# Minibinder mutations against a Nitrospirota LuxR-type HTH protein

The starting design was a helical minibinder of 69 residues, set against an HTH LuxR-type domain-containing protein from Nitrospirota.

Target sequence: MAKAVGKPRVRKSLADLEPPPRAKRPETLTSREQEILELIWAGFKNKEIGQRLKISVKTVEAHRANMMKKMRVSNTAQLLKTAIQGSMLKIR

Starting binder: SEMEDYKRLLEAVKAGDVDEVIRIASQMDSHMGNFVLNLFENDEDGTPPEVKLKDLRESLEIILERMAQ

Predicted structure:
Amino acid sequence: MAKAVGKPRVRKSLADLEPPPRAKRPETLTSREQEILELIWAGFKNKEIGQRLKISVKTVEAHRANMMKKMRVSNTAQLLKTAIQGSMLKIR
Amino acid sequence: SEMEDYKRLLEAVKAGDVDEVIRIASQMDSHMGNFVLNLFENDEDGTPPEVKLKDLRESLEIILERMAQ
């Protein structure tokens, strides 16, 4: 009993200490978030991103904040690492 | 080469030498160089330099591992 009962398939996250998955998969970036990510990678500041995309700096900041929440990062350097691990950026 | 630039950048990051990181990044004609310059000189989120170095190191290690495959 103990051995057979202990065999529900453990979810692949060994450290099931991460928050349970939501019904939606929020780690997928929207098209706008992906555009902004690529501009961050190219070295543009928020003001330059807004100018290029024809949106306000406040809107850029909101997209960055949403992106960082989805990716569970707290700064721009962590954003790069996570984007590479998730294959969201091509590093040449 | 781009791999050699990333290796030089990683060594400066591991040494904690922000001035050298900026100097190497300014010589790179690439998105990585531009990203690093912006991270240290124009970064708007106020992250302490030591946190930037740690996270940048981790990114560079991943990049170099993938290039070696």
């Amino acid at each position: 009993m103990a051995k057979a009962v202990g065999k529900p398939r453990v979810r692949k996250s060994l450290a099931d200490l991460e928050p349970p998955p939501r019904a939606k998969r929020p780690e997928t970036l929207t098209s706008r978030e992906q555009e902004i990510l690529e501009l961050i990678w190219a070295g543009f500041k928020n003001k330059e991103i807004g100018q290029r995309l024809k949106i306000s700096v406040k809107t850029v900041e909101a997209h960055r904040a949403n992106m960082m929440k989805k990716m569970r990062v707290s700064n721009t350097a962590q954003l790069l690492k996570t984007a590479i691990q998730g294959s969201m950026l091509k590093i040449r | 080469s781009e791999m050699e630039d990333y290796k030089r950048l990683l060594e400066a990051v591991k040494a904690g030498d922000v001035d050298e990181v900026i100097r190497i990044a300014s010589q790179m004609d690439s998105h990585m160089g531009n990203f690093v310059l912006n991270l240290f000189e124009n970064d708007e989120d106020g992250t302490p330099p030591e946190v930037k170095l740690k996270d940048l190191r981790e990114s560079l290690e991943i990049i170099l591992e993938r290039m070696a495959q």

The binder's third helix lay along the target's Trp41, Ala42, Thr76 and Leu80. The following loop reached target Asn46, Asn75 and Thr76, and the fourth helix ran past target Gln78, Lys81, Ile84 and Ile91. The first helix touched the target's C-terminal end.

All structures and binding effects were computed, not measured, and may be mistaken. Each trial mutated the binder and was compared with the incumbent, the best design up to that point.

## Trial 1: Arg39, Thr45, Arg52 and Ile67

Arginine in place of Leu39 and Lys52, threonine in place of Asp45 and isoleucine in place of Met67 were predicted to impair binding severely. No reliable pose emerged. Leu39 had packed against target Thr76 and Ala77, while Asp45 had hydrogen-bonded to Thr76. Crowding a charge into that patch or losing those bonds may have been responsible.

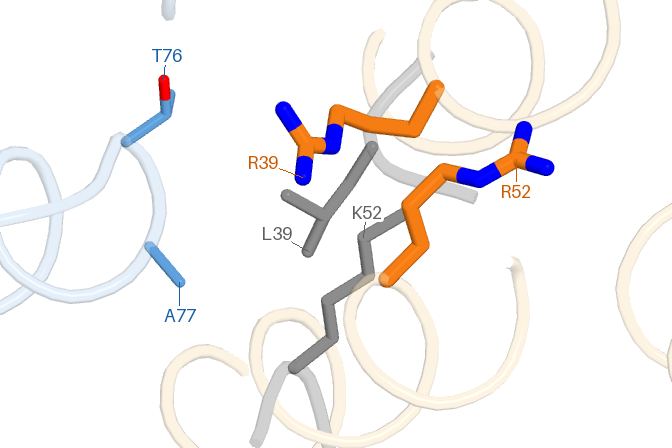
Arginine in place of Leu39 and Lys52 near target Thr76 and Ala77, with old side chains gray, new ones orange and target residues blue. In every panel, a dashed line is a polar contact in that particular model; a bond that most other predictions lack is treated as absent in the text.

## Trial 2: Ala31 and Tyr43

With alanine in place of His31 and tyrosine in place of Asp43, binding was predicted to be greatly impaired. The variant could not be placed with confidence. His31 had hydrogen-bonded to target Trp41 and packed against it and Ala42, whereas Asp43 had no stable contact. Alanine was plausibly too short to cover that surface.

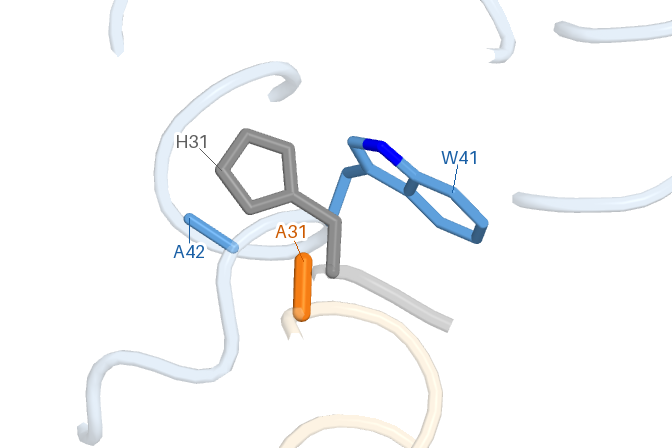
Alanine in place of His31, beside target Trp41 and Ala42.

## Trial 3: Gln32, Gln55 and Ser63

Glutamine in place of Met32 and Asp55, with serine in place of Ile63, was predicted to impair binding sharply. The pose became uncertain. Met32 had rested on target Trp41 and Ile63 on Ile84 and Ile91, so polar replacements probably weakened hydrophobic packing. Asp55's hydrogen bond to target Asn75 was also at stake.

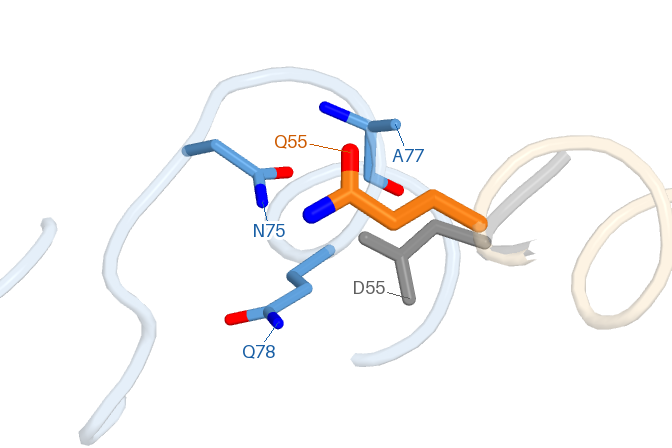
Glutamine in place of Asp55 near target Asn75, Ala77 and Gln78, with the variant overlaid on the earlier pose.

## Trial 4: Leu41 and Leu59

Leucine in place of both Glu41 and Ser59 was predicted to improve binding, and this variant became the incumbent. Position 41 made no lasting contact either way. In the fourth helix, Leu59 gave up serine's hydrogen bond to the backbone of target Lys81 but still packed against Leu80 and Lys81, whose nonpolar carbons probably suited leucine better. The binder's first helix lost its contacts, while its Ile63 reached target Trp41 and its Met67 reached Ile91.

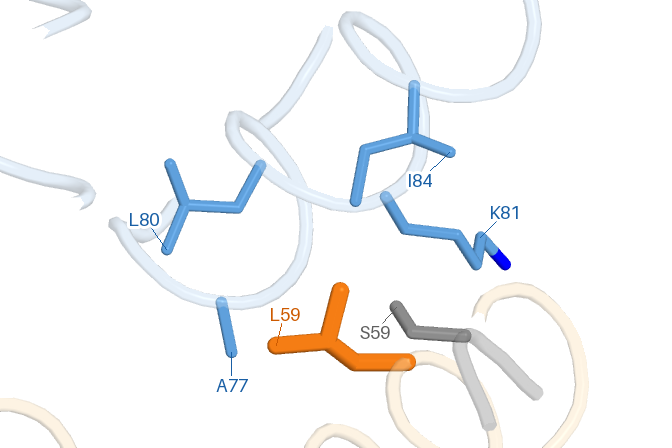
Leucine in place of Ser59, among target Ala77, Leu80, Lys81 and Ile84.

## Trial 5: Ser38 and Glu68

Serine in place of Asn38 and glutamate in place of Ala68 were predicted to leave binding about the same. Asn38 had only grazed the target's Gly43–Lys45 loop; serine packed against Gly43, and position 68 stayed clear. A new salt bridge from binder Asp45 to target Arg64 brought no evident benefit, and the incumbent stood.

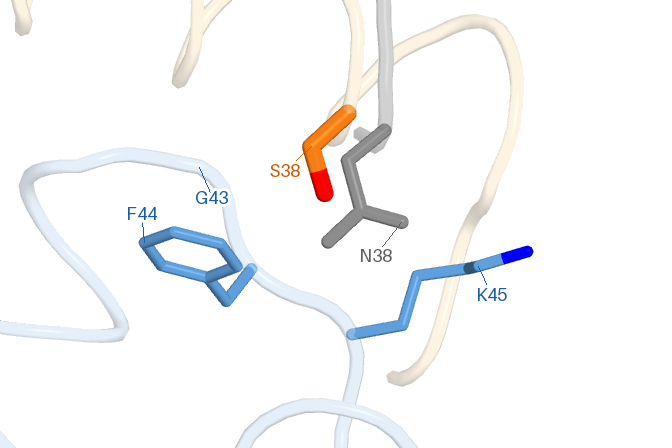
Serine in place of Asn38, beside target Gly43, Phe44 and Lys45.

## Trial 6: Val31 and Asp34

Valine in place of His31 and aspartate in place of Asn34 were predicted to impair binding heavily. No dependable pose was found. Like alanine, valine may have lacked the reach to cover target Trp41 and Ala42. Alternatively, a negative charge may have been unwelcome where Asn34 had brushed target Ala42 and Gly43.

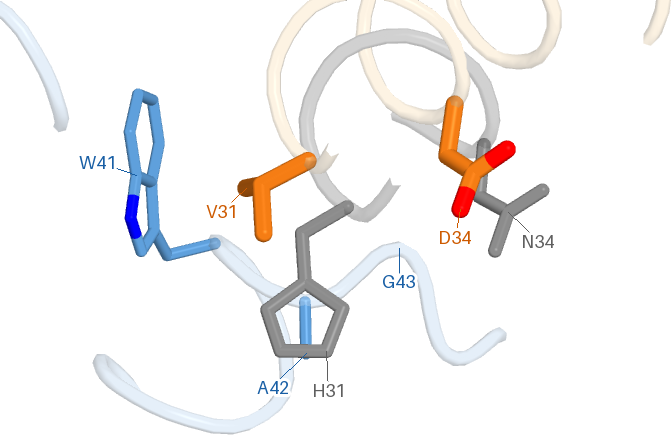
Valine in place of His31 and aspartate in place of Asn34, near target Trp41, Ala42 and Gly43.

## Trial 7: Glu55 and Phe67

Glutamate in place of Asp55 and phenylalanine in place of Met67 were predicted to impair binding greatly. The longer acid kept a hydrogen bond to target Gln78 but lost the one to Asn75, and Phe67 abandoned methionine's contact with target Ile91. Binder Glu44 also lost its bond to the backbone of target Asn46. Either mutation could have loosened the fit.

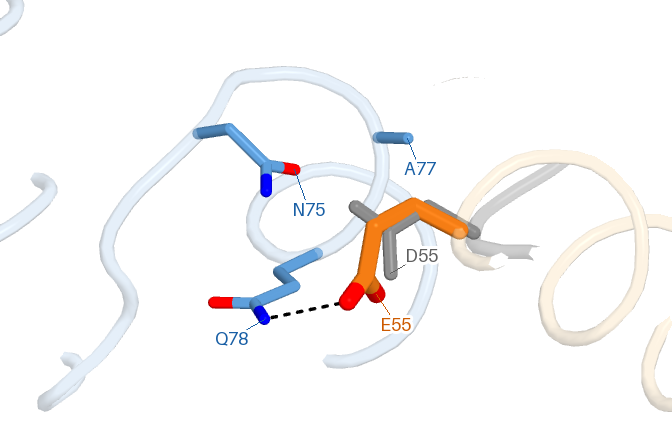
Glutamate in place of Asp55, near target Asn75, Ala77 and Gln78.

## Trial 8: Lys31, Gln38, Ile51 and Val68

A large impairment of binding was predicted for lysine in place of His31, glutamine in place of Asn38, isoleucine in place of Val51 and valine in place of Ala68. Lys31 still covered target Trp41 and Ala42, Gln38 packed against Gly43 and Lys45, and the other two had little or no target contact. These contacts did not explain the decline.

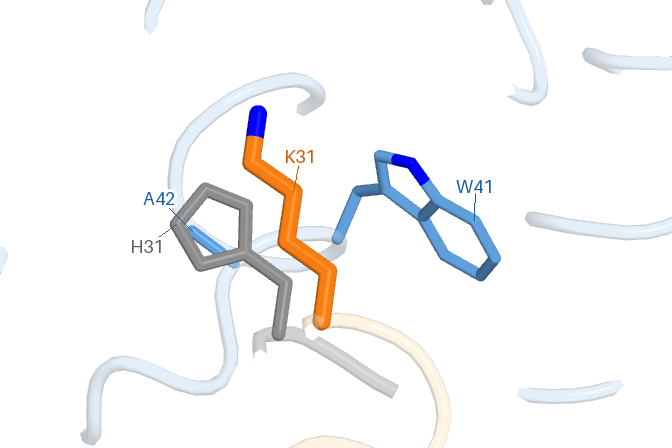
Lysine in place of His31, beside target Trp41 and Ala42.

## Trial 9: Arg31, Glu47 and His55

Arginine in place of His31, glutamate in place of Thr47 and histidine in place of Asp55 were predicted to improve binding, giving a new incumbent. Arg31 maintained the packing on target Trp41 and Ala42. In the binder's loop, Glu47 hydrogen-bonded to target Asn75, which threonine had scarcely reached. His55 preserved the bonds to target Asn75 and Gln78 and added packing on Asn75. Closer engagement of that amide was a likely contributor, though no mutation was tested alone.

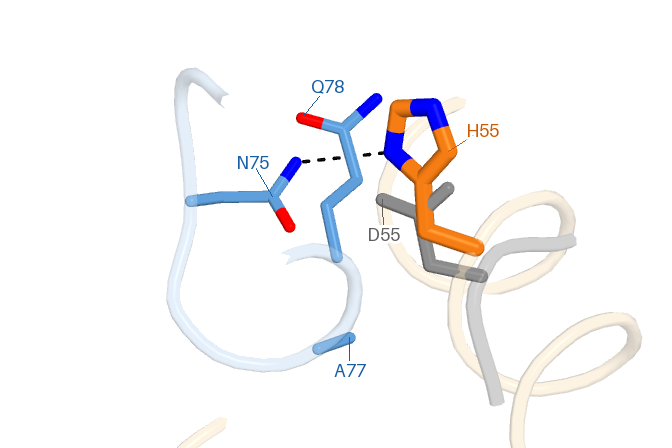
Histidine in place of Asp55, near target Asn75, Ala77 and Gln78.

## Trial 10: Leu32, Gln42, Arg47 and Ser58

Binding was predicted to be badly impaired by leucine in place of Met32, glutamine in place of Asn42, arginine in place of Glu47 and serine in place of Glu58. Leu32 lost target Trp41, and Gln42 drew back from Lys45. Arg47 traded target Asn75 for the backbone of Ser74, while Ser58 could not form the salt bridge to Lys81. These losses may have accumulated.

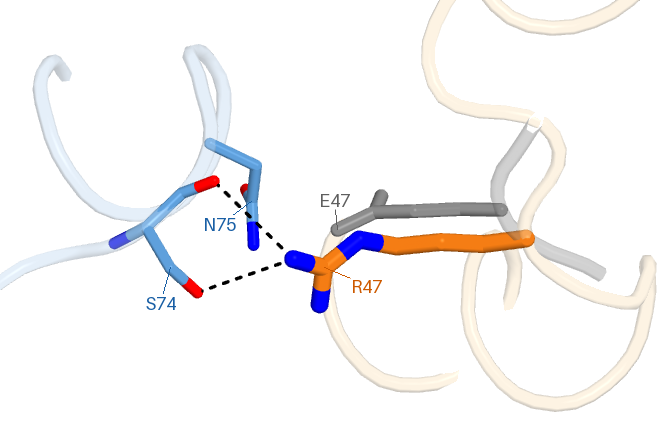
Arginine in place of Glu47, near target Ser74 and Asn75.

## Trial 11: Arg2, Lys31 and Leu66

Arginine in place of Glu2, lysine in place of Arg31 and leucine in place of Arg66 made little predicted difference to binding and were not kept. Arg2 gained a hydrogen bond to the backbone of target Ile91. Leu66 packed on Ile91 but lacked arginine's bond to the Ile84 backbone. Lys31 retained target Trp41 and Ala42, suggesting that either long basic side chain could serve.

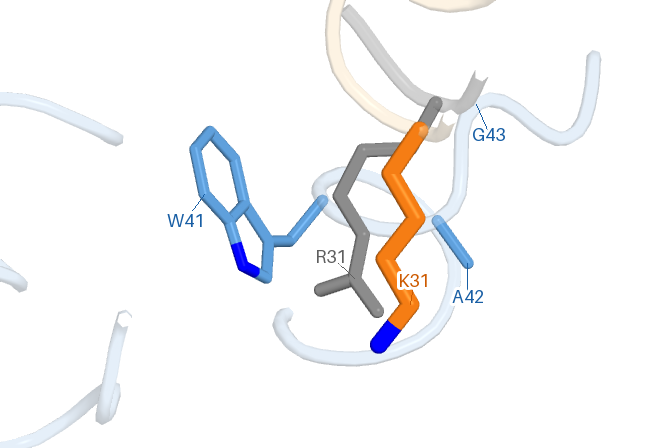
Lysine in place of Arg31, near target Trp41, Ala42 and Gly43.

## Trial 12: Trp32, Tyr44 and Tyr56

Tryptophan in place of Met32, with tyrosine in place of Glu44 and Leu56, was predicted to impair binding. Tyr44 gained contacts with target Phe44 and Asn46, and Tyr56, like leucine, only skimmed Ala77. Trp32 stayed on target Trp41, but binder Arg31 lost that contact and binder Phe35 left target Thr76 and Ala77. The added bulk may have displaced the third helix.

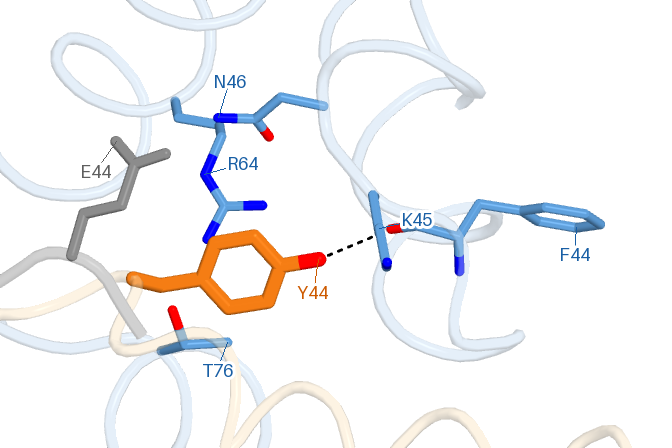
Tyrosine in place of Glu44 near target Phe44, Lys45, Asn46, Arg64 and Thr76, with the old binder overlaid on the new pose.

## Trial 13: Arg2 and Leu66

With arginine in place of Glu2 and leucine in place of Arg66, predicted binding was essentially unchanged, and the incumbent remained. Arg2 now hydrogen-bonded to the backbone of target Arg92, while Leu66 again kept Ile91 and lost the bond to Ile84. These peripheral changes were apparently minor or offset each other.

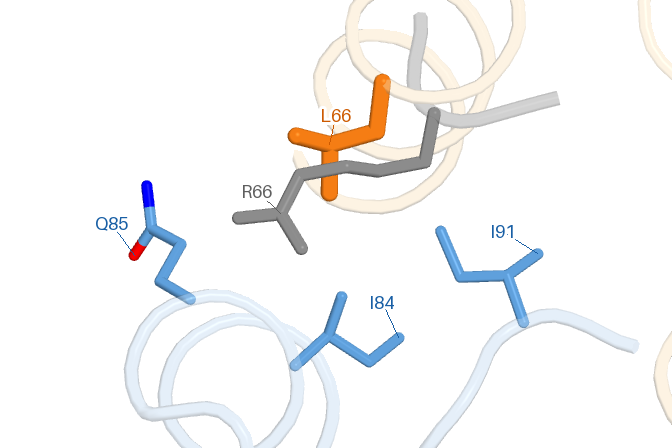
Leucine in place of Arg66, near target Ile84, Gln85 and Ile91.

## Trial 14: Lys31 and Tyr55

Lysine in place of Arg31 and tyrosine in place of His55 were predicted to impair binding. Lys31 kept its predecessor's contacts, whereas Tyr55 packed on target Asn75 and Gln78 without hydrogen-bonding to either. Because Lys31 had been tolerated in trial 11, the lost bonds were the likelier cause.

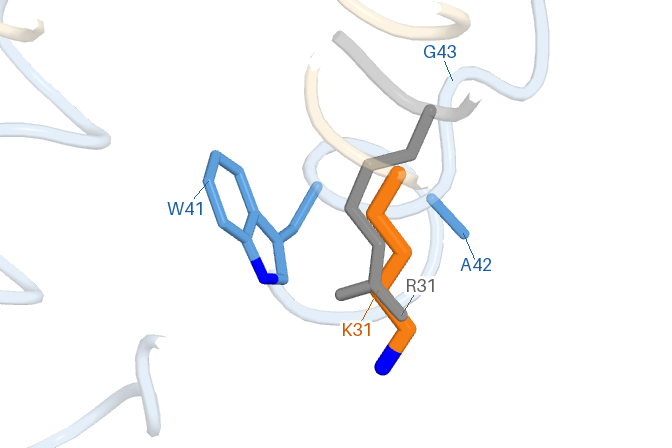
Lysine in place of Arg31, beside target Trp41, Ala42 and Gly43.

## Trial 15: Ala11, Lys31, Ile60 and Leu66

Alanine in place of Glu11, lysine in place of Arg31, isoleucine in place of Leu60 and leucine in place of Arg66 were predicted to improve binding, and all were carried forward. Lys31 and Leu66 behaved as in trial 11, and neither Ala11 nor Ile60 held any contact with the target. Binder Asn38 gained packing on target Gly43, and binder Glu44 on Lys45. An indirect effect on the binder's fold was possible, but the contacts left the gain largely unexplained.

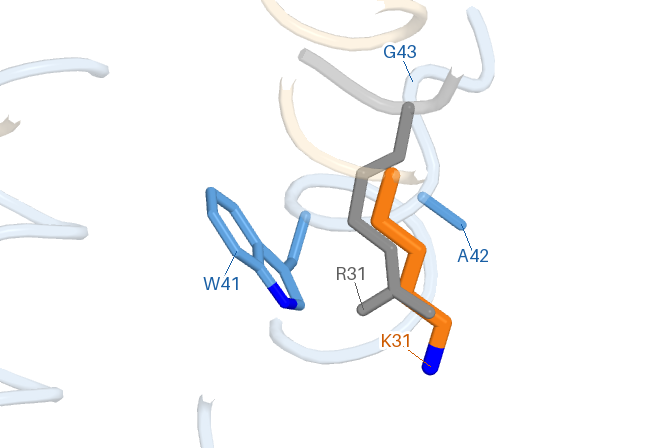
Lysine in place of Arg31, with target Trp41, Ala42 and Gly43.

## Trial 16: Arg31, Asp47 and Val58

No appreciable change in binding was predicted for arginine in place of Lys31, aspartate in place of Glu47 and valine in place of Glu58, so the incumbent stayed. Arg31 covered the same surface, and Asp47 still hydrogen-bonded to target Asn75. Val58 packed on target Lys81 without the salt bridge, suggesting that the charge pair was dispensable.

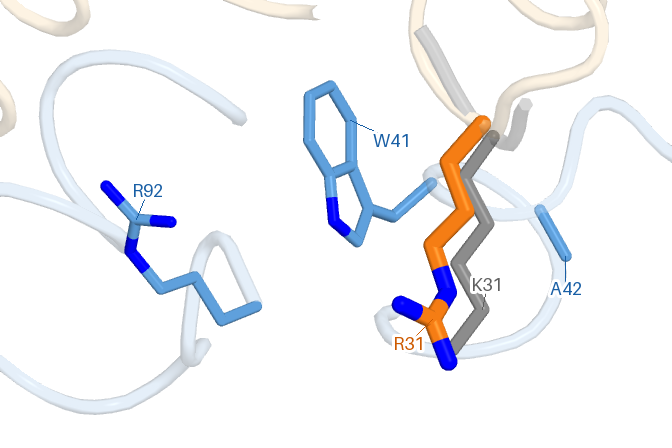
Arginine in place of Lys31, near target Trp41, Ala42 and Arg92.

## Trial 17: Lys44, Leu47 and Leu51

Lysine in place of Glu44, with leucine in place of Glu47 and Val51, was predicted to impair binding severely. In the incumbent, Glu44 had formed a salt bridge with target Arg64 and a hydrogen bond to the Asn46 backbone. Lysine lost both and was probably repelled by this basic patch. Leu47 could not hydrogen-bond to target Asn75, Leu51 lost a faint contact there, and binder His55 lost its bond to target Gln78.

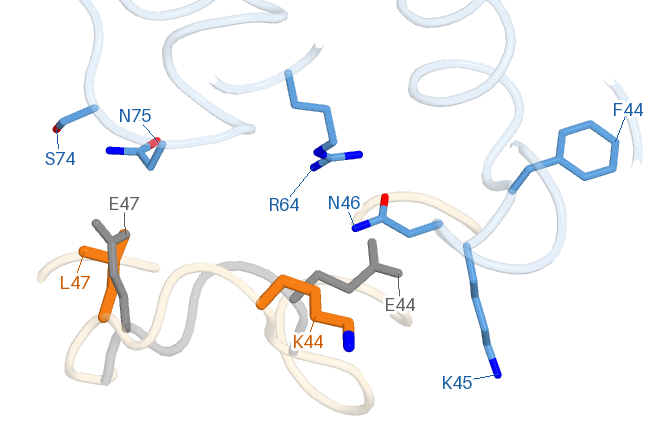
Lysine in place of Glu44 and leucine in place of Glu47, near target Phe44, Lys45, Asn46, Arg64, Ser74 and Asn75.

## What the predictions favored

The best design came from trial 15 and carried the mutations of trials 4, 9 and 15. It was predicted to bind far better than the start, with a confidently modelled interface.

Final binder: SEMEDYKRLLAAVKAGDVDEVIRIASQMDSKMGNFVLNLFLNDEDGEPPEVKLKHLRELIEIILELMAQ

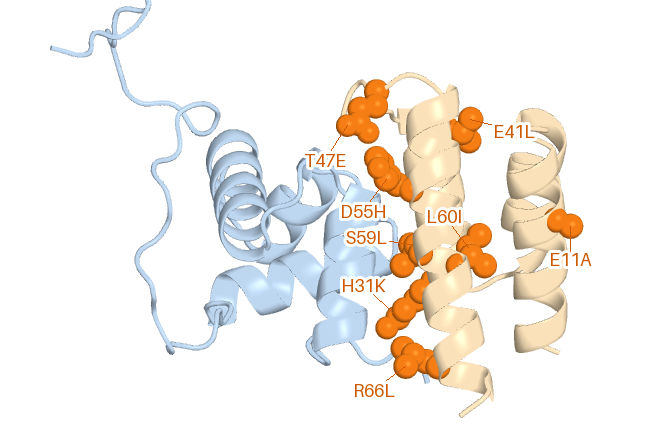
The final complex, with the target pale blue, the binder pale orange and side chains that differ from the start as orange spheres.

Because mutations came in groups, the preferences at single positions remained inferences. The predictions favored nonpolar packing across both contacting helices: binder Met32 on target Trp41, Phe35 on Thr76, Ala77 and Leu80, Leu59 on Leu80 and Lys81, and Ile63 on Ile84 and Ile91. Binder position 31 suited a long lysine or arginine over target Trp41 and Ala42.

Between the helices, the predictions favored acidic binder residues: Glu44 toward target Asn46 and Arg64, Asp45 on Thr76, and glutamate or aspartate at 47 on Asn75. Binder position 55 did best when hydrogen-bonded to both target Asn75 and Gln78, as histidine was. Positions 2, 58 and 66 appeared more tolerant.

The predictions argued against short side chains at binder position 31, replacing Met32, polar residues at 63, arginine at 39, positive charge at 44 or 47, and residues at 55 that gave up either hydrogen bond.